Interviewer: How does a small protein grip a surface that mixes greasy side chains, charged groups and exposed backbone? That is the problem at this site on a CMP/dCMP-type deaminase domain-containing protein.

The target is: MNPREMLATAVAEARAGLAEGGVPIGAALFTRDGKLLGRGHNRRVQWDDPAIHAETDAFRAAGRQRDYRDTVMVTTLSPCWYCSGLVRQFNIGAVIIGEASNFHGGHDWLAELGVEVAVLDDPDCTAMLGSFIEANPALWHEDIGVAD

The starting 66-residue minibinder is: RVQMYVSEKFLKVLLRYLAKHPGITYRVYELPKRFTRPPFRVVLEMDDKLEDELLNWMLENANKYQ

Modelled complex:
């Protein structure tokens, strides 16, 4: 499966989250040969749970895997610090990122540690989250842990 | 366009791949060192067919050269 096609799954999750009134960030976990293991989106608003980022949601939806080394985490936005830690902790082999313009998380650190990282500079990902941030700055600041 | 973040070891492999695919233009940037070896950011531009081939090649090969 092409990484742009993997990203489309994460984009669909981001759109679902947006339609629910949440932060439009989506993710999916695949095997390297393209088998979908789990998909999810940010649920901070929907579940009143700031710990549910797109990456953690997708990881939980994938269920228990014996080994994550041959998996790819696909996310619409550069993973934050603790989602980057999730990738590192379980040795997820690759991260495919839709955009890093709205937020630049831990992907430099992951690459330095040997995780395969690609940023696809997807304009739809950038625009969707950018429009949300413009309309909901306080909610976005809360999600990334900064003061207004 | 695509940005790849690669180790020095994988950069050498990627450069050999790129030499065989002259339709891919690229620039290489060394990132600041935070640990013992800094990653490189490679910014690449190519048509859709070459992009598909590159990204699939990346997934098949990158973990071998960490």
């Amino acid at each position: 499966m092409n990484p742009r096609e993997m990203l489309a799954t994460a984009v669909a999750e981001a759109r679902a989250g947006l339609a629910e009134g949440g932060v439009p960030i989506g993710a999916a976990l695949f095997t390297r040969d393209g088998k979908l293991l789990g998909r999810g989106h940010n649920r901070r608003v929907q579940w009143d749970d700031p710990a549910i980022h797109a990456e953690t949601d997708a990881f939980r939806a994938a269920g228990r895997q014996r080994d994550y080394r041959d998996t790819v985490m696909v996310t619409t936005l550069s993973p934050c610090w603790y989602c980057s830690g999730l990738v590192r902790q379980f040795n997820i082999g690759a991260v495919i990122i839709g955009e890093a313009s709205n937020f630049h998380g831990g992907h430099d650190w992951l690459a330095e540690l040997g995780v395969e990282v690609a940023v696809l500079d997807d304009p739809d990902c950038t625009a969707m989250l950018g429009s949300f941030i413009e309309a909901n700055p306080a909610l976005w600041h809360e999600d990334i842990g900064v003061a207004d | 366009r695509v940005q790849m973040y690669v180790s020095e070891k994988f950069l050498k492999v990627l450069l050999r791949y790129l030499a065989k695919h002259p339709g891919i233009t690229y620039r290489v940037y060394e990132l600041p060192k935070r640990f013992t070896r800094p990653p490189f950011r490679v910014v690449l531009e190519m048509d859709d067919k070459l992009e598909d081939e590159l990204l699939n090649w990346m997934l098949e090969n990158a973990n071998k050269y960490q």

Designer: It has to cover nonpolar surface while finding partners for the polar groups it buries. The structures and outcomes here are computed predictions, plausible but unconfirmed by measurement. Each mutant is compared with the template, the best design so far, and residues are the binder's unless assigned to the target.

Interviewer: What do Glu51Ser and Leu59Ala do together?

Designer: Both sit in the second helix. Glu51 forms a salt bridge with target Arg4, while Leu59 rests against target Pro3 and Met6 and hydrogen-bonds through its backbone to target Arg32. The mutant ranks far worse, with no reliable binding pose. Losing the charge pair, the nonpolar bulk or both could be responsible.

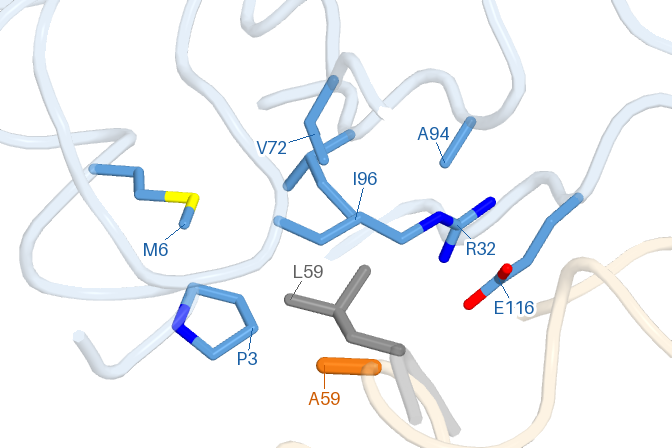
Leu59Ala is overlaid on the template's pose near target Pro3, Met6 and Arg32, with the old side chain gray, the new orange and target residues blue. These views use one predicted model apiece and draw its polar contacts as dashes; a bond that most other predictions lack is treated as absent in the text.

Interviewer: And Phe35Lys with Pro38Tyr?

Designer: In this loop, Phe35 lies against target Trp109, Glu112 and Leu113, and Pro38 has no lasting contact. The rank is about unchanged. The pose shifts, with Lys35 only grazing target Glu112 and Tyr38 meeting target Gly114, Val115 and Glu116. New packing may offset what is lost.

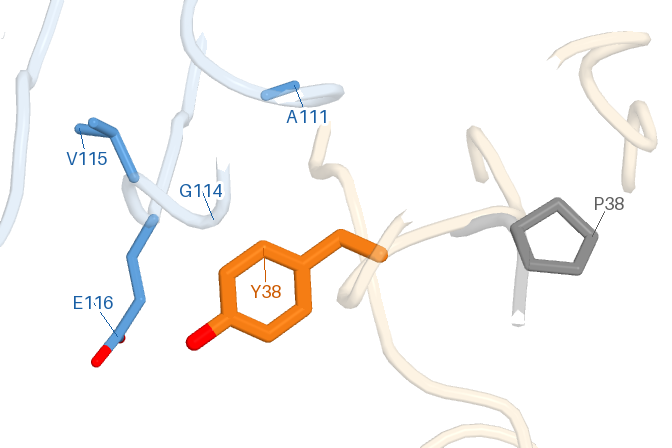
Pro38Tyr appears near target Gly114, Val115 and Glu116, with the template overlaid on the new pose.

Interviewer: What about Glu51Tyr alone?

Designer: This replaces the salt-bridge partner of target Arg4. Predicted affinity falls sharply, and the binder cannot be placed with confidence. A neutral ring apparently cannot stand in for the carboxylate.

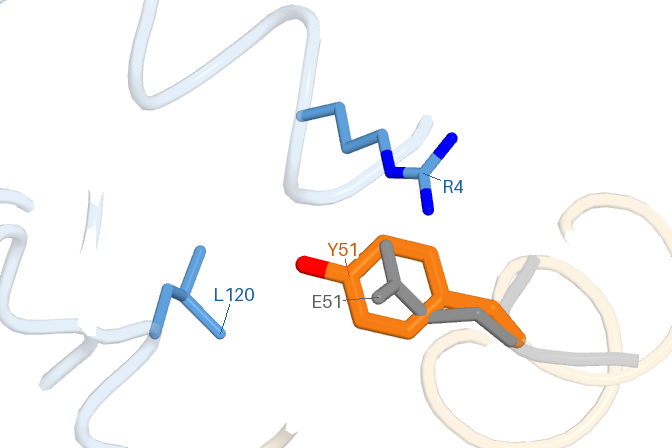
Glu51Tyr is shown with target Arg4 and Leu120.

Interviewer: And Leu59Lys?

Designer: The leucine against target Pro3 and Met6 becomes a charged residue. The mutant ranks worse and its pose is uncertain, probably because burying a charge in that greasy patch is costly.

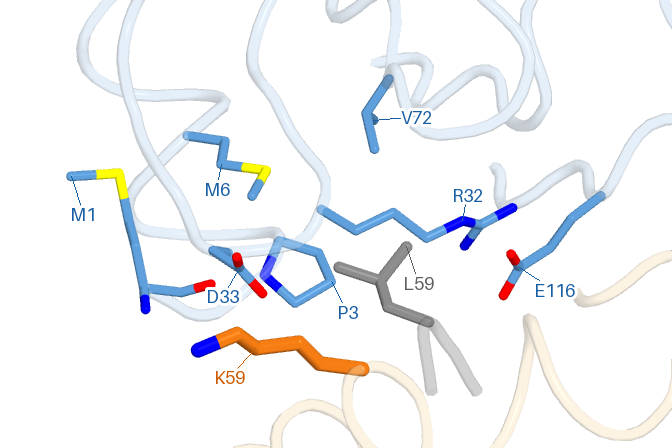
Leu59Lys is shown with target Pro3, Met6 and Arg32.

Interviewer: How does Lys33Ser fare?

Designer: Lys33, in a loop, only brushes target Glu112. The predicted gain is large, and this becomes the template. Ser33 hydrogen-bonds to that glutamate, suggesting that a short hydroxyl fits better than a long, flexible amine. New hydrogen bonds elsewhere may contribute, from the Glu60 and Ala62 backbones to target Arg32 and from Asn63 to the backbone of target Arg69.

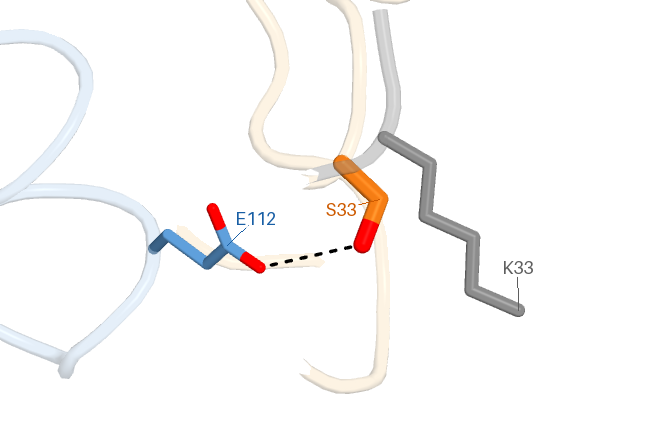
Lys33Ser is shown with target Glu112.

Interviewer: What happens with Gln66Arg?

Designer: The C-terminal glutamine touches target Gly114. The substitution is predicted to stabilize the complex and is carried forward. Arg66 hydrogen-bonds to the backbones of target Ile92, Gly93 and Gly114, and lies against target Val115. Its reach and multiple donors probably let it bridge the two target loops.

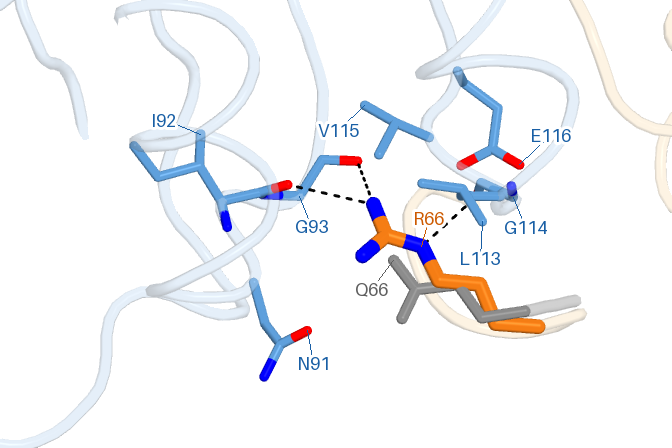
Gln66Arg is shown with target Ile92, Gly93, Gly114 and Val115.

Interviewer: And Arg37Ala?

Designer: This loop arginine scarcely reaches target Glu112. The rank holds about level, so the template stays. Alanine's contact is just as marginal, suggesting that the side chain contributes little.

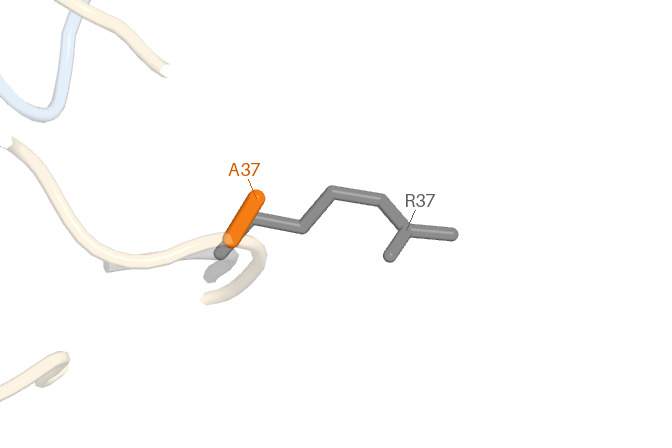
Arg37Ala is shown with no target residue close enough to draw.

Interviewer: What of Leu31His with Leu59Val?

Designer: Loop residue Leu31 skims target Asp108, and Leu59 now nestles against target Met6, Val72 and Ile96. The pair ranks far worse, without a dependable pose. Valine may be too short for the patch, but histidine could share the blame.

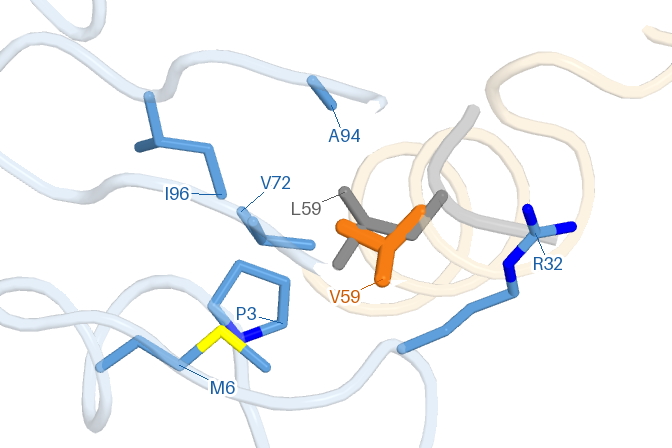
Leu59Val is shown with target Met6, Val72 and Ile96.

Interviewer: And Leu59Gly with Arg66Met?

Designer: These remove the same leucine and the arginine that bonds to the target's loops. The predicted loss is large, and no trustworthy pose emerges. Glycine offers no side chain and tends to loosen helices, while methionine lacks arginine's donors, so either could matter.

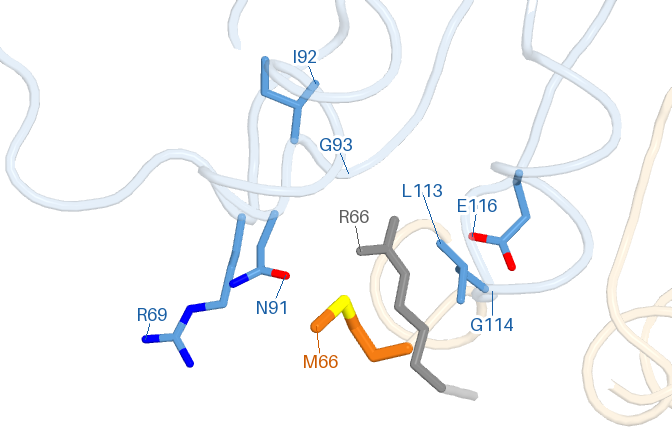
Arg66Met is overlaid on the template's pose near target Ile92, Gly93 and Gly114.

Interviewer: What does Gln3Arg do?

Designer: Gln3, in the first strand, pairs backbone to backbone with target Val119 and hydrogen-bonds to target Asp121. Predicted affinity falls. Arginine keeps the pairing and forms a salt bridge with the aspartate, while Tyr5 loses contact with target His104. The contacts do not clearly explain the decline.

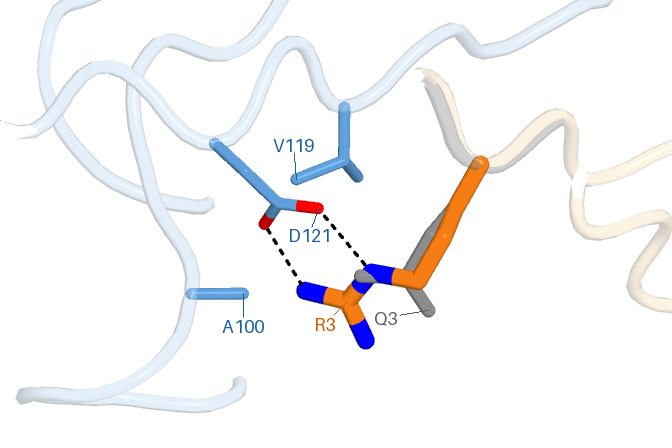
Gln3Arg is shown with target Val119 and Asp121.

Interviewer: How about Arg34Tyr with Pro39Asn?

Designer: In the loop, the Arg34 backbone bonds to target Glu112, and Pro39 sits against target Ala111 and Glu112. This mutant ranks far worse. Tyr34 reaches target Trp109 and Asn39 bonds to the backbone of target Asp108, but distant contacts rearrange, with Leu59 leaving target Ile96. Losing proline's rigidity might be the cost, though neither substitution is isolated.

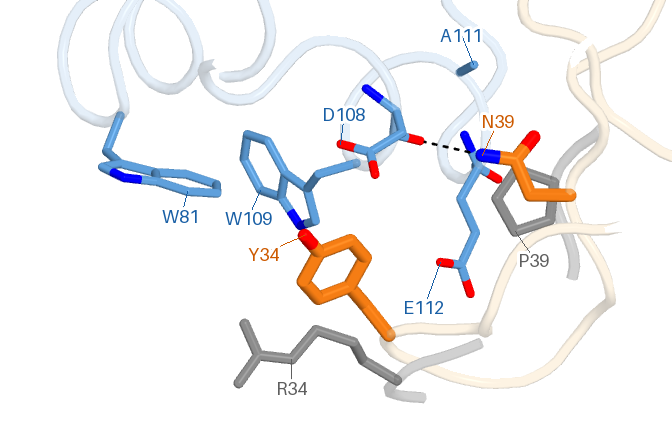
Pro39Asn and Arg34Tyr are shown with target Asp108, Trp109, Ala111 and Glu112.

Interviewer: And Glu60Asp?

Designer: Glu60, in the second helix, bonds through its backbone to target Arg32. Predicted affinity is essentially steady, and the template is retained. Aspartate hardly meets the arginine, so that bond seems dispensable.

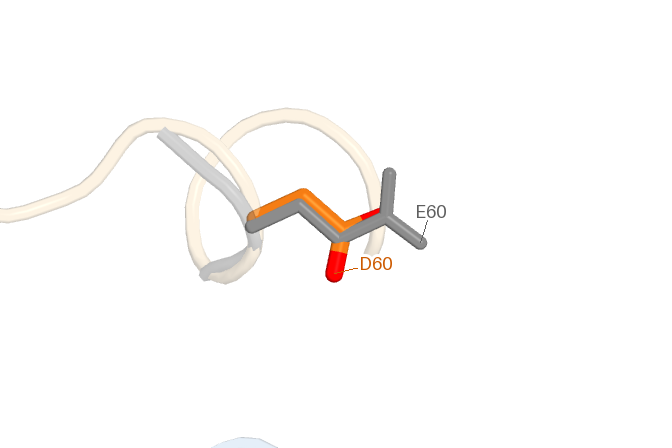
Glu60Asp is shown with no target residue within drawing range.

Interviewer: What about Ser7Gly?

Designer: This loop serine shares a backbone hydrogen bond with target Ala111. The mutant ranks about the same and is not kept. Glycine makes only a glancing contact there, implying that this bond also adds little.

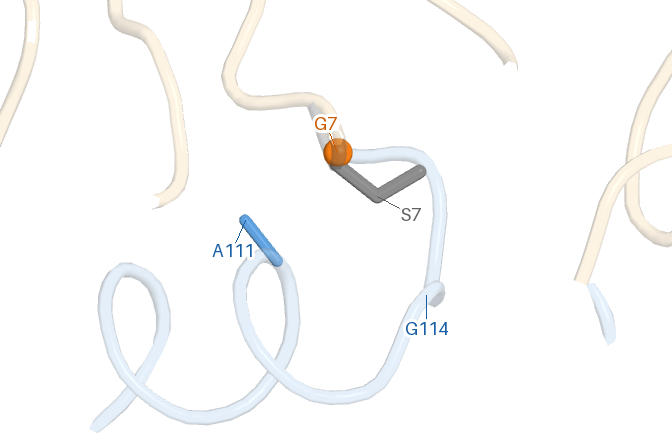
Ser7Gly is shown with target Ala111 and Gly114.

Interviewer: And Tyr5Trp with Arg66Gly?

Designer: Tyr5 pairs its strand backbone with target Val117 and also touches target His104, His107, Asp108 and Val119. Arg66 spans the target's loops. The pair is predicted to destabilize the complex greatly, leaving the pose unresolved. Tryptophan may crowd its site, and glycine gives up arginine's side-chain bonds, but their shares are unknown.

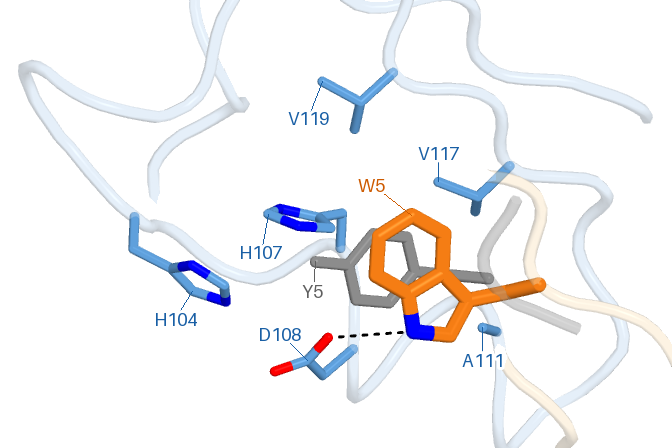
Tyr5Trp is shown with target His104, His107, Asp108, Val117 and Val119.

Interviewer: What does the reversal Ser33Lys do?

Designer: It removes the hydroxyl bonded to target Glu112, and the mutant ranks worse. Lysine again makes little contact, supporting the idea that fit matters more here than opposite charge.

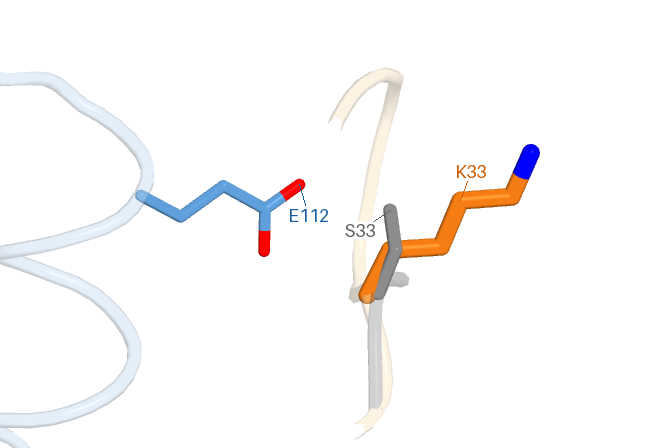
Ser33Lys is shown with target Glu112.

Interviewer: And Arg34Tyr with Thr36Gly?

Designer: Both loop residues bond through their backbones to target Glu112, and Thr36 adds a side-chain bond. The mutant ranks better and becomes the template. Both backbone bonds persist, Tyr34 lies against target Trp109, and the Arg37 backbone now also engages the glutamate. Aromatic packing and glycine's flexibility may both help. Since Tyr34 also appears in a large predicted loss alongside Asn39, it cannot take the credit alone.

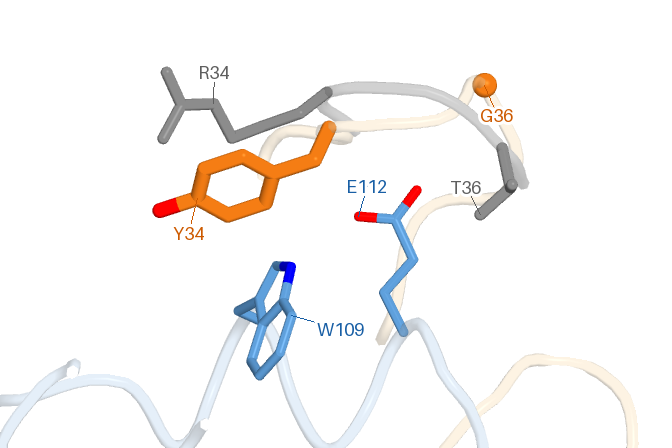
Arg34Tyr and Thr36Gly are shown with target Trp109 and Glu112.

Interviewer: Which design ranks best overall?

Designer: The one carrying Lys33Ser, Arg34Tyr, Thr36Gly and Gln66Arg, which ranks far better than the start and has a confidently predicted interface.

Its sequence is: RVQMYVSEKFLKVLLRYLAKHPGITYRVYELPSYFGRPPFRVVLEMDDKLEDELLNWMLENANKYR

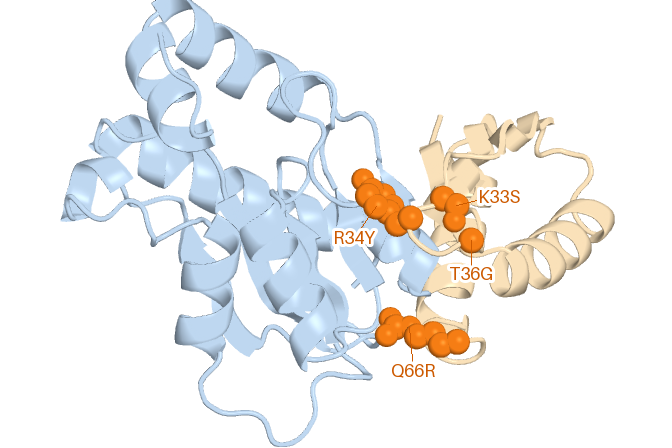
The whole final complex shows the target in pale blue and the binder in pale orange, with side chains that differ from the start as orange spheres.

Interviewer: So what does this target want from a binder?

Designer: The predictions favor a helix with glutamate at 51 facing target Arg4 and leucine at 59 filling the nonpolar patch around target Met6, followed by arginine at 66 donating hydrogen bonds to the target's loop backbones. They favor a strand paired with target Val117 and Val119, retaining Gln3 and Tyr5. Around target Glu112, they favor a loop offering a small hydroxyl at 33 and backbone donors from 34 through 37. The best version has Gly36, Pro39 and aromatic rings at 34 and 35 against target Trp109, although evidence for these, as for Tyr5, comes only from paired substitutions.

Positions 7, 37 and 60 tolerate the substitutions tried. The predictions argue against losing the acid at 51, placing lysine at 33 or 59, or placing arginine at 3, and more tentatively against shrinking Leu59, enlarging Tyr5 or replacing Pro39.